# Interface changes in a minibinder against elongation factor Tu domain 2

The target was domain 2 of elongation factor Tu from *Anaerocolumna aminovalerica*.

Target sequence: MGIFNIFSKKEDISELGKYAFEMQIDDIFSLIPTGVVLVGIIRKGKIHTNSDIMIIDKNGKILHKKIVSAMEQFYKPVSFAKKGQAVAIKLDNITKEEINIGNYIVIE

Starting binder sequence: MEELIEEVKEKAKKLIEKYKNDPEALEAIIMPFAQPYLEIKYGGKLDIDHEEFVKELLKRIKQ

Folding the sequences together gives this model.
């Protein structure tokens, strides 16, 4: 099980304590006519529908600022999700091509 | 159902590889992945029990 110690690199963006909420984007789906659904596992903090979030790259560069328009878990809309949970987060007015898998959703 | 399971398993291949040694994370992410994929592709017209689908999908991934 020594392989798990190699995952320390995925924590480089945190700078420990910089963000109250952190989730890495594991997959991206396009919505018609616009918008995306972002899927990931929440690493830190909690998020609500209508939260103001940022999307950052692996180096911490701010790419987008958006509002969570909806969230779902297990085919049910939810208004809240927290550390340890996986969630599908909907964002409006952004395209899949503007985001990459491995980017992060964060809240200050 | 079996054809859909293989389709989703193939589309989730990178997620399965990423979390292959973390079964709790894999179990957590696969349903939030499968739901938007199926809803977008099939427009919510699938006549399936979604809980049973995810259960079977997880079973096939573990094989």
């Amino acid at each position: 099980m020594g392989i798990f110690n190699i995952f320390s690199k995925k924590e480089d963006i945190s700078e420990l304590g910089k963000y109250a909420f952190e989730m890495q984007i594991d997959d991206i789906f396009s919505l018609i006519p616009t918008g995306v659904v972002l899927v990931g596992i929440i690493r830190k903090g909690k998020i609500h529908t209508n939260s103001d979030i940022m999307i950052i790259d692996k180096n911490g560069k701010i790419l987008h600022k958006k509002i969570v328009s909806a969230m779902e878990q297990f085919y049910k809309p939810v208004s809240f999700a927290k550390k340890g949970q996986a969630v599908a987060i909907k964002l409006d007015n952004i395209t899949k091509e503007e985001i990459n898998i491995g980017n992060y959703i964060v809240i200050e | 159902m079996e054809e859909l399971i293989e389709e989703v398993k193939e589309k989730a291949k990178k997620l399965i590889e990423k979390y292959k040694n973390d079964p709790e994370a894999l179990e957590a992410i696969i349903m939030p992945f499968a739901q938007p994929y199926l809803e977008i592709k099939y427009g919510g017209k699938l006549d399936i029990d979604h809980e049973e689908f995810v259960k079977e999908l997880l079973k096939r991934i573990k094989q």

All structures and effects described here were computed, and none was confirmed by experiment.

## Binder helix 2 and the target strands

The predicted effect of Phe33→Tyr on binding, judged against the starting design, was neutral. In binder helix 2, both rings packed against target Asp27 and Phe29, and the tyrosine added a hydrogen bond to Asp27. That bond may only have repaid the cost of removing water from the hydroxyl. The starting design remained the parent.

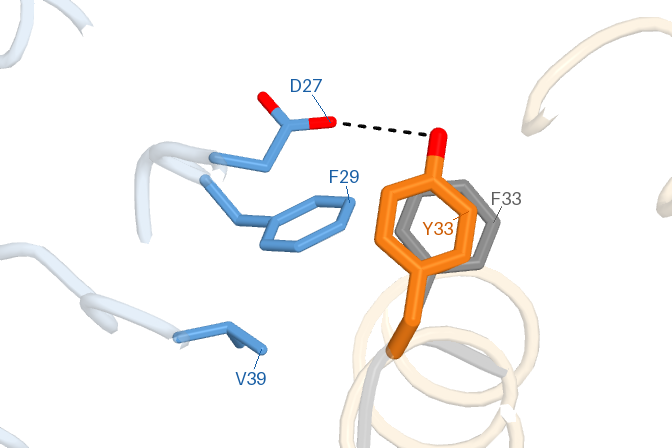
Phe33→Tyr beside target Asp27, Phe29 and Val39, with the old side chain gray, the new one orange and target residues blue. In every panel, a dashed line is a polar contact in that particular model; the discussion ignores those that don't recur across predictions.

In short, Pro32→Val gave much better predicted binding. The proline had touched target Ala86, whereas valine also reached Val39 and Val87, and binder Val54 gained contact with target Phe74. The branched side chain probably covered this nonpolar patch more fully, and removing a proline may have relaxed the helix. This mutant became the parent.

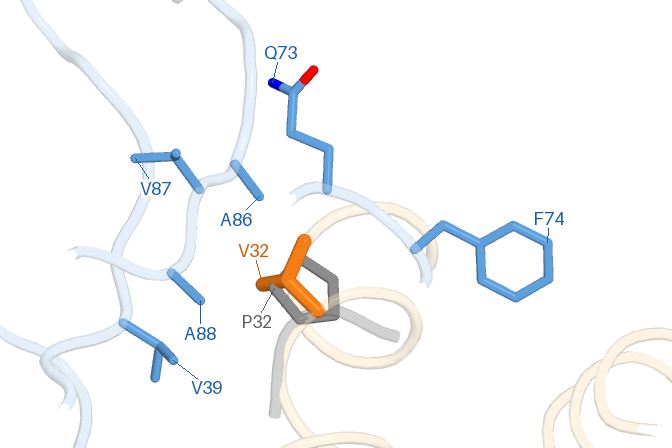
Pro32→Val with target Val39, Phe74, Ala86 and Val87.

The Met31→Arg substitution enhanced predicted affinity and was carried forward. Both side chains lay against target Phe74. Elsewhere, binder Glu39 gained packing on target Tyr75, while binder Lys18 approached the like charge of target Arg43. Arginine can pair favorably with an aromatic ring, but the contacts did not clearly explain the gain.

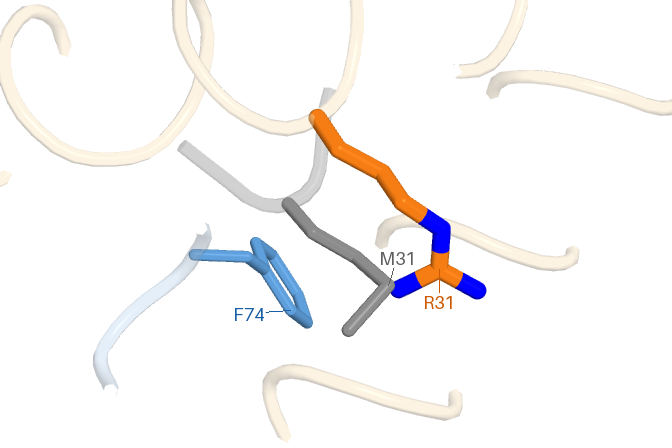
Met31→Arg beside target Phe74.

The Ala28→Leu mutant was predicted to be a much worse binder. Alanine had grazed target Ala86, and leucine made only glancing contact with Phe74, Gly84 and Ala86. Binder Glu51 and Val54 lost their packing on target Phe74, suggesting that the added bulk displaced helix 3 without finding a pocket of its own.

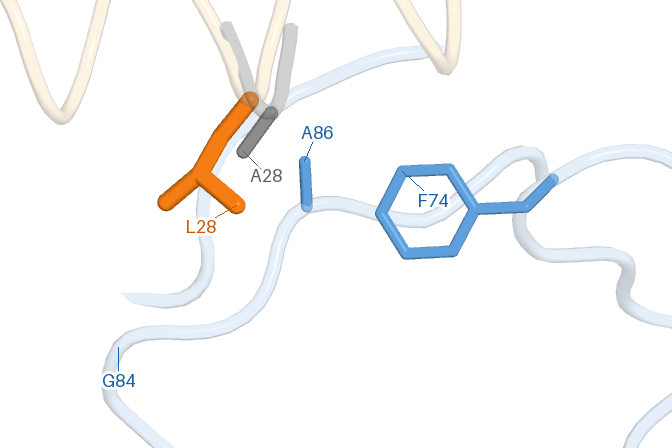
Ala28→Leu near target Phe74, Gly84 and Ala86.

## The target's aromatic loop

His50→Pro made modelled binding no different, and the parent was retained. In binder helix 3, histidine had packed against target Tyr75 and hydrogen-bonded to it. Proline gave up that bond but touched both Phe74 and Tyr75, apparently an even exchange of polar for nonpolar contact.

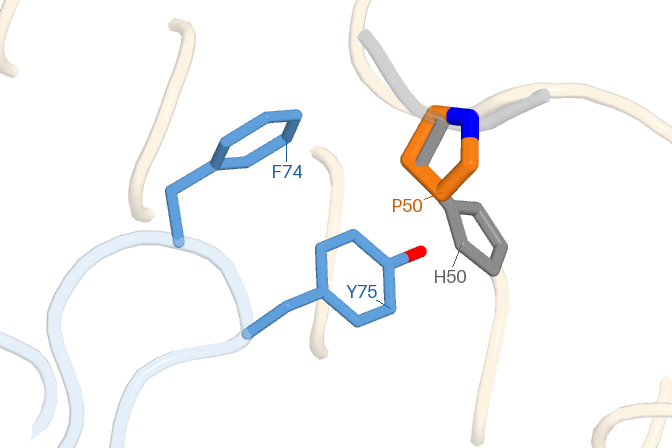
His50→Pro beside target Phe74 and Tyr75.

The effect of Gln35→Tyr/Ile40→Tyr on predicted binding was a large reduction. Binder Gln35 had hydrogen-bonded to target Glu72 and the backbone of Phe74 and Tyr75, whereas tyrosine merely rested against Glu72 and Tyr75. Binder position 40 kept target Phe29 but exchanged Leu31 for Ser30, and binder Glu39 left target Glu72 and Tyr75. The lost hydrogen bonds were a plausible cause, although neither change was tested alone.

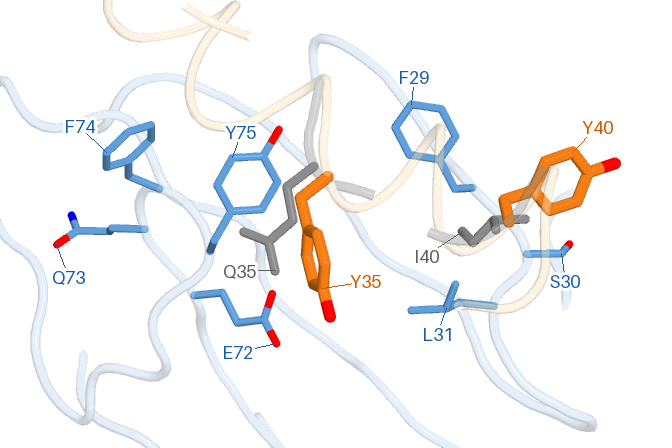
Gln35→Tyr/Ile40→Tyr with target Phe29, Ser30, Leu31, Glu72, Phe74 and Tyr75.

For His50→Phe, the prediction was worse binding. Phenylalanine still packed against target Tyr75 but could not reproduce the histidine's hydrogen bond. Binder Glu39 also lost contact with target Tyr75, as did binder Glu51 and Val54 with target Phe74. The larger ring may have held the binder away from this loop.

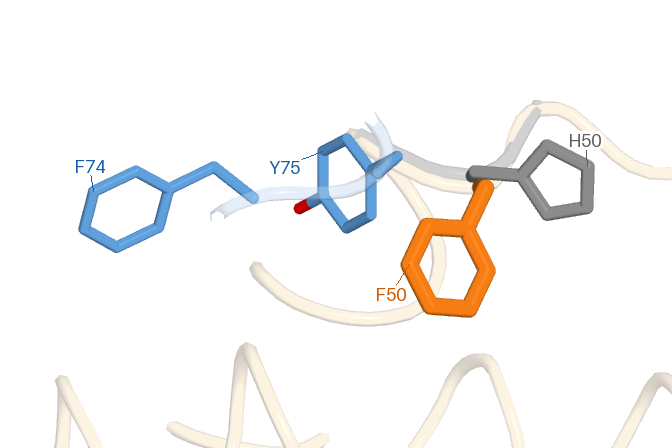
His50→Phe beside target Phe74 and Tyr75.

## Contacts flanking the central patch

The Tyr19→Leu substitution sharply reduced predicted affinity. From binder helix 1, tyrosine had hydrogen-bonded to target Asp26 and packed against Asp26 and Ile41. The mutant could not be placed reliably on the target. Leucine is shorter and has no hydroxyl to offer a carboxylate, so both reach and hydrogen bonding probably mattered.

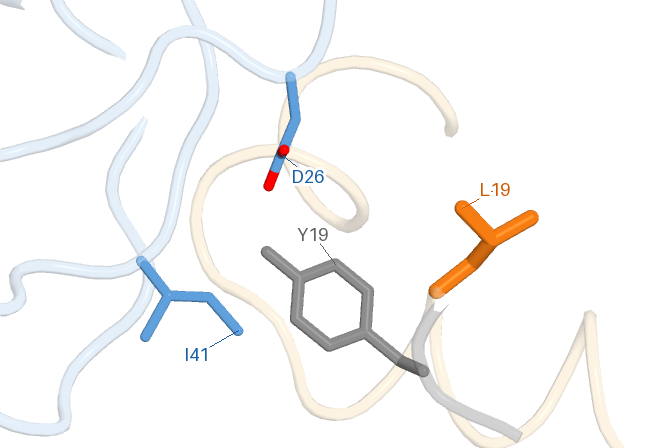
Tyr19→Leu superimposed on the parent's pose, with target Asp26 and Ile41.

Leu38→Ala/Ile40→Leu was expected to yield a far poorer binder. In the parent, binder Leu38 only brushed target Tyr75, while binder Ile40 lay against target Phe29 and Leu31. No dependable arrangement emerged for the mutant, so the loss could not be traced to particular contacts or to either change.

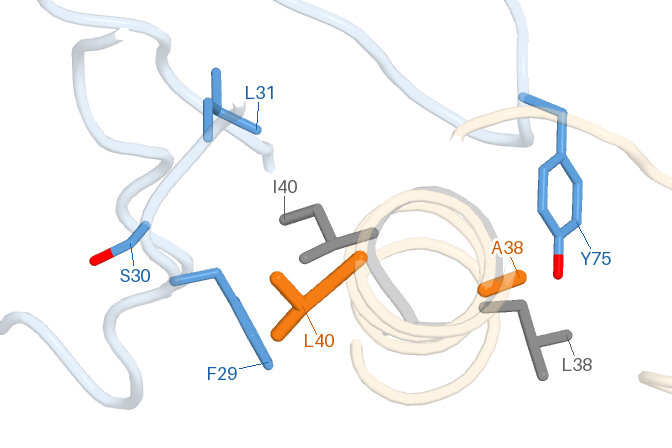
Leu38→Ala/Ile40→Leu with target Phe29, Ser30, Leu31 and Tyr75.

His50→Gln made computed binding weaker. Glutamine kept the packing on target Tyr75 but, although polar, did not keep the hydrogen bond. Binder Pro36 also lost target Val37. Binder Lys18 and Glu39 moved away from the like charges of target Arg43 and Glu72, respectively, which apparently did not compensate.

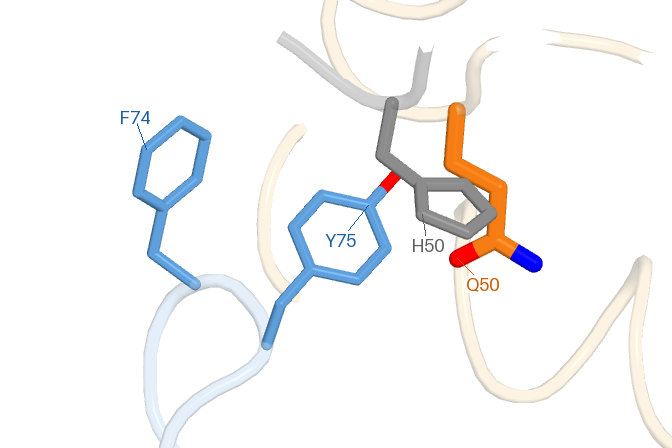
His50→Gln beside target Phe74 and Tyr75.

## The target's nonpolar strand surface

Judged against the parent, Pro36→Leu/Glu51→Gly caused a large reduction in predicted binding. Binder Pro36 had sat against target Phe29 and Val37, and binder Glu51 against target Phe74, but the mutant's placement was uncertain. Leucine may have fitted poorly, or glycine may have loosened helix 3 while removing a contact. The pair did not distinguish these explanations.

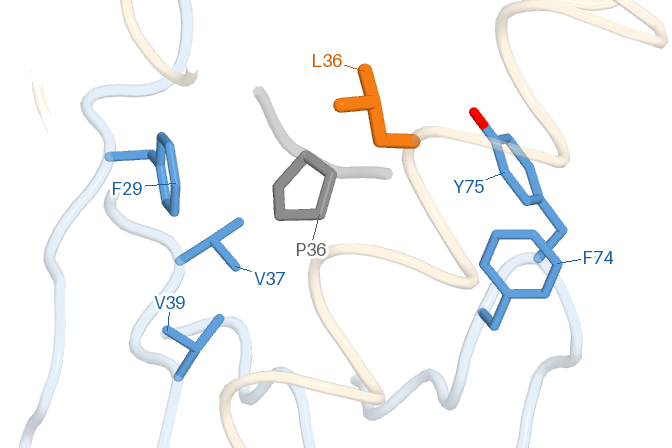
Pro36→Leu superimposed on the parent's pose, with target Phe29, Val37 and Val39.

In brief, Ile29→Glu was predicted to bind much worse. Binder Ile29 had covered target Asp26, Val39, Gly40 and Ile41, and the mutant gave no trustworthy complex. In the parent's pose, glutamate would bury a charge on a largely nonpolar surface beside another carboxylate, a likely reason for the loss.

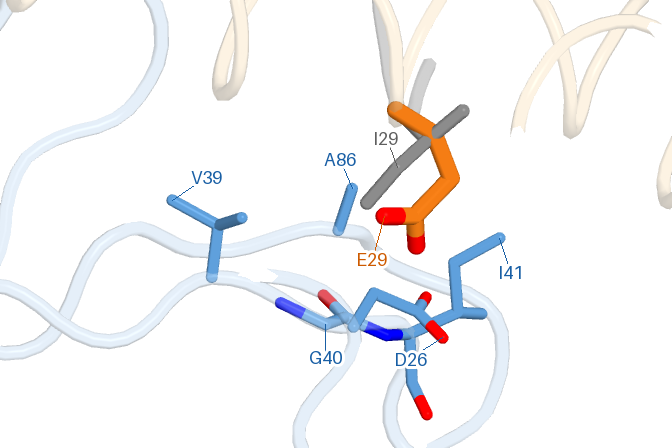
Ile29→Glu superimposed on the parent's pose, with target Asp26, Val39, Gly40 and Ile41.

The Phe33→Tyr substitution, now made in the parent carrying Arg31 and Val32, reduced predicted affinity. The ring still packed against target Asp27 and Phe29, and binder Val32 gained target Ala88, but this time no hydrogen bond formed to Asp27. A hydroxyl without that partner could explain why a previously neutral change became costly.

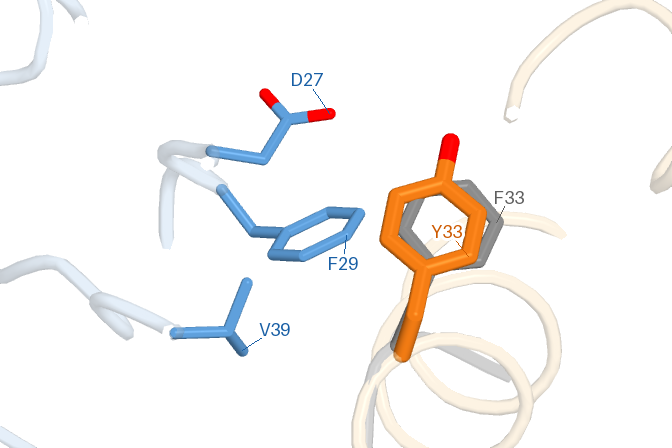
Phe33→Tyr with target Asp27, Phe29 and Val39.

The Pro36→Ile/His50→Pro mutant was modelled as a better binder and became the parent. Binder Ile36 kept target Phe29 and Val37 and added Ala88, which binder Val32 also reached, although binder Ile40 lost target Leu31. Pro50 again traded the hydrogen bond to target Tyr75 for contact with Phe74. Because His50→Pro alone had been neutral in the same parent, the gain probably came from fuller packing by Ile36, alone or in concert with Pro50.

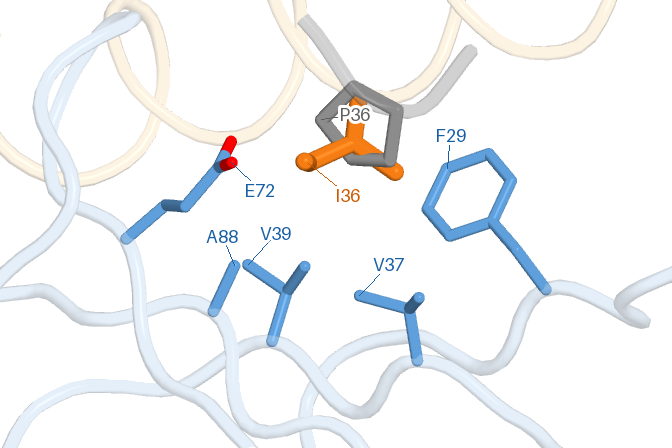
Pro36→Ile with target Phe29, Val37 and Ala88.

## Positions around target Phe74

Arg31→Tyr left predicted binding essentially unchanged, and arginine was kept. Tyrosine lay against target Phe74 just as arginine had. A positive charge therefore seemed unnecessary here, and the flat group that both residues have, but methionine lacks, may have been what suited the ring.

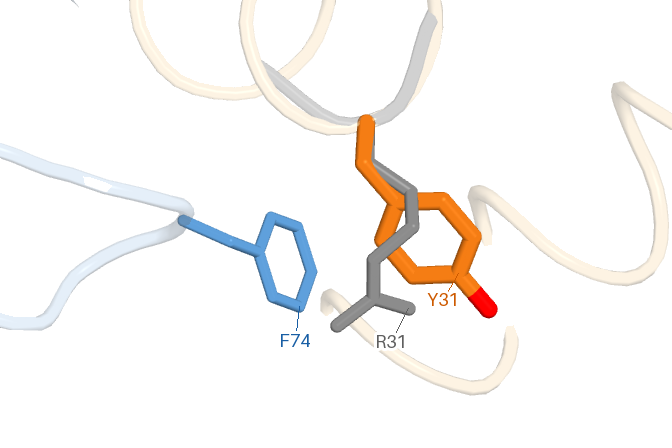
Arg31→Tyr beside target Phe74.

The computed effect of Tyr19→Asn/Arg31→Trp was a large loss of binding. The binder adopted a different pose, in which Asn19 had no stable contact to replace those with target Asp26 and Ile41. Binder Trp31 lay against target Val37, Ala70, Met71, Glu72, Ala88 and Lys90 instead of Phe74. The earlier leucine mutant made the loss of Tyr19 a plausible cause, but tryptophan may also have contributed.

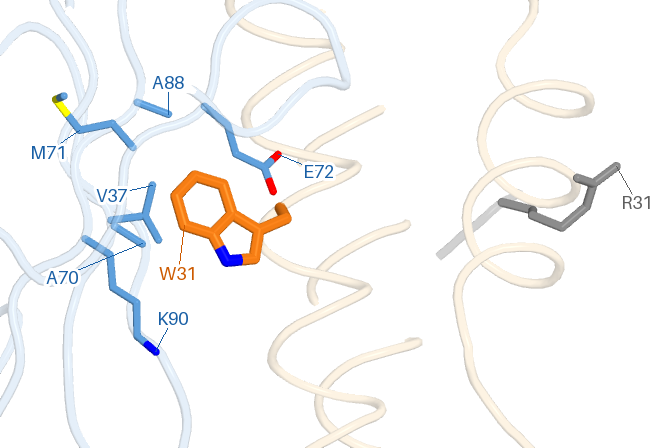
Arg31→Trp with the parent superimposed on the new pose, showing target Val37, Ala70, Met71, Glu72, Ala88 and Lys90.

For Val32→Leu/Glu51→Lys, the expectation was far worse binding. Binder Val32 had nestled among target Val39, Ala86, Val87 and Ala88, and binder Glu51 had touched target Phe74. The mutant had no well-defined placement. Leucine may have been too long for the patch, but its effect could not be separated from the charge reversal.

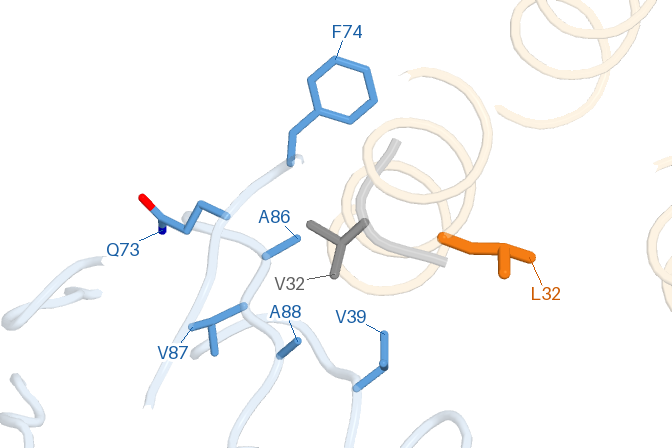
Val32→Leu superimposed on the parent's pose, with target Val39, Ala86, Val87 and Ala88.

The Pro50→Gln substitution greatly reduced modelled affinity. Glutamine packed against target Tyr75 and formed a backbone hydrogen bond with it, but lost the proline's contact with Phe74. Binder Glu51 and Val54 also left target Phe74, and binder Glu39 left target Tyr75. The new bond apparently counted for less than the packing around this loop, even with binder Ile40 regaining target Leu31.

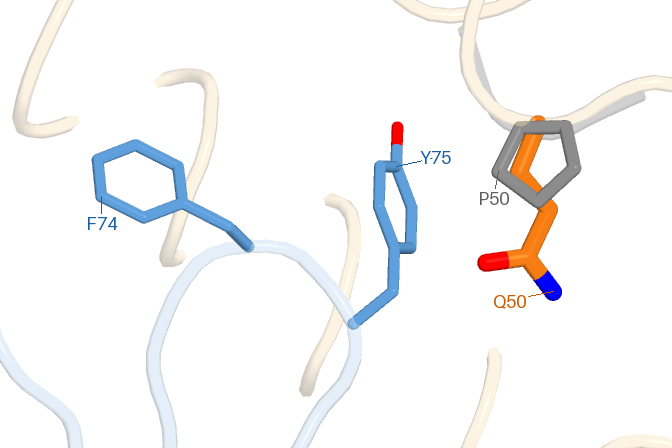
Pro50→Gln beside target Phe74 and Tyr75.

Pro50→Ile was predicted to give a much weaker binder. Proline had packed against target Phe74 and Tyr75, whereas the isoleucine mutant could not be positioned with confidence. Nonpolar character alone thus seemed insufficient, and proline's compact ring or constrained backbone may have mattered.

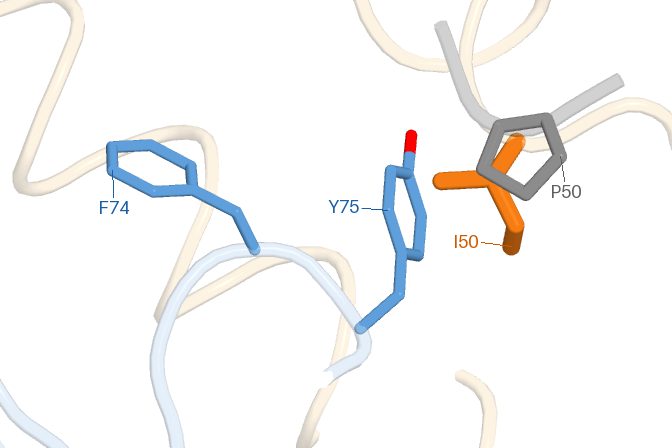
Pro50→Ile beside target Phe74 and Tyr75.

## The assembled interface

The best design carried Met31→Arg/Pro32→Val/Pro36→Ile/His50→Pro. It was predicted to bind far better than the starting design, and its interface was modelled with confidence.

Final binder sequence: MEELIEEVKEKAKKLIEKYKNDPEALEAIIRVFAQIYLEIKYGGKLDIDPEEFVKELLKRIKQ

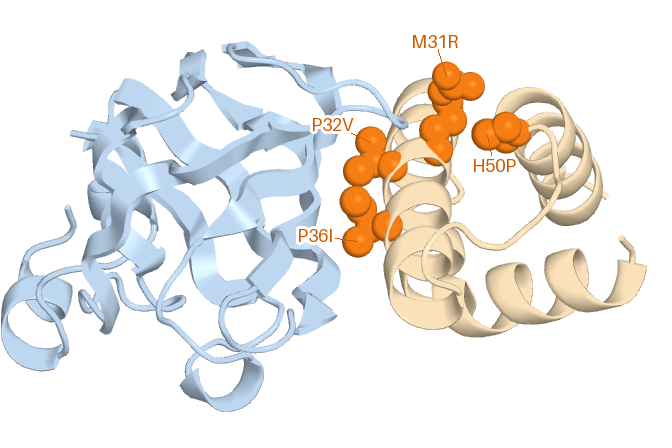
The final complex, with the target pale blue, the binder pale orange and side chains that differ from the start as orange spheres.

The predictions favored a nonpolar face on binder helix 2, with β-branched Ile29, Val32 and Ile36 covering the target strands and Phe33 against target Asp27 and Phe29. The favored designs also kept hydrogen bonds from binder Tyr19 to target Asp26 and from binder Gln35 to target Glu72 and the adjoining loop backbone. Binder Lys18 formed a salt bridge with target Asp26 but was never varied. Around target Phe74 and Tyr75, the predictions preferred arginine or tyrosine at binder position 31 and proline or histidine at 50, with binder Glu51 and Val54 staying in contact.

They disfavored an acid at binder position 29, leucine at 28, removal of Tyr19, and phenylalanine, glutamine or isoleucine at 50, while tyrosine at 33 was at best neutral. Leucine at 32 or 36 and the replacements at 35, 38, 40 and 51 appeared only in unfavorable pairs, so their individual costs remained unresolved.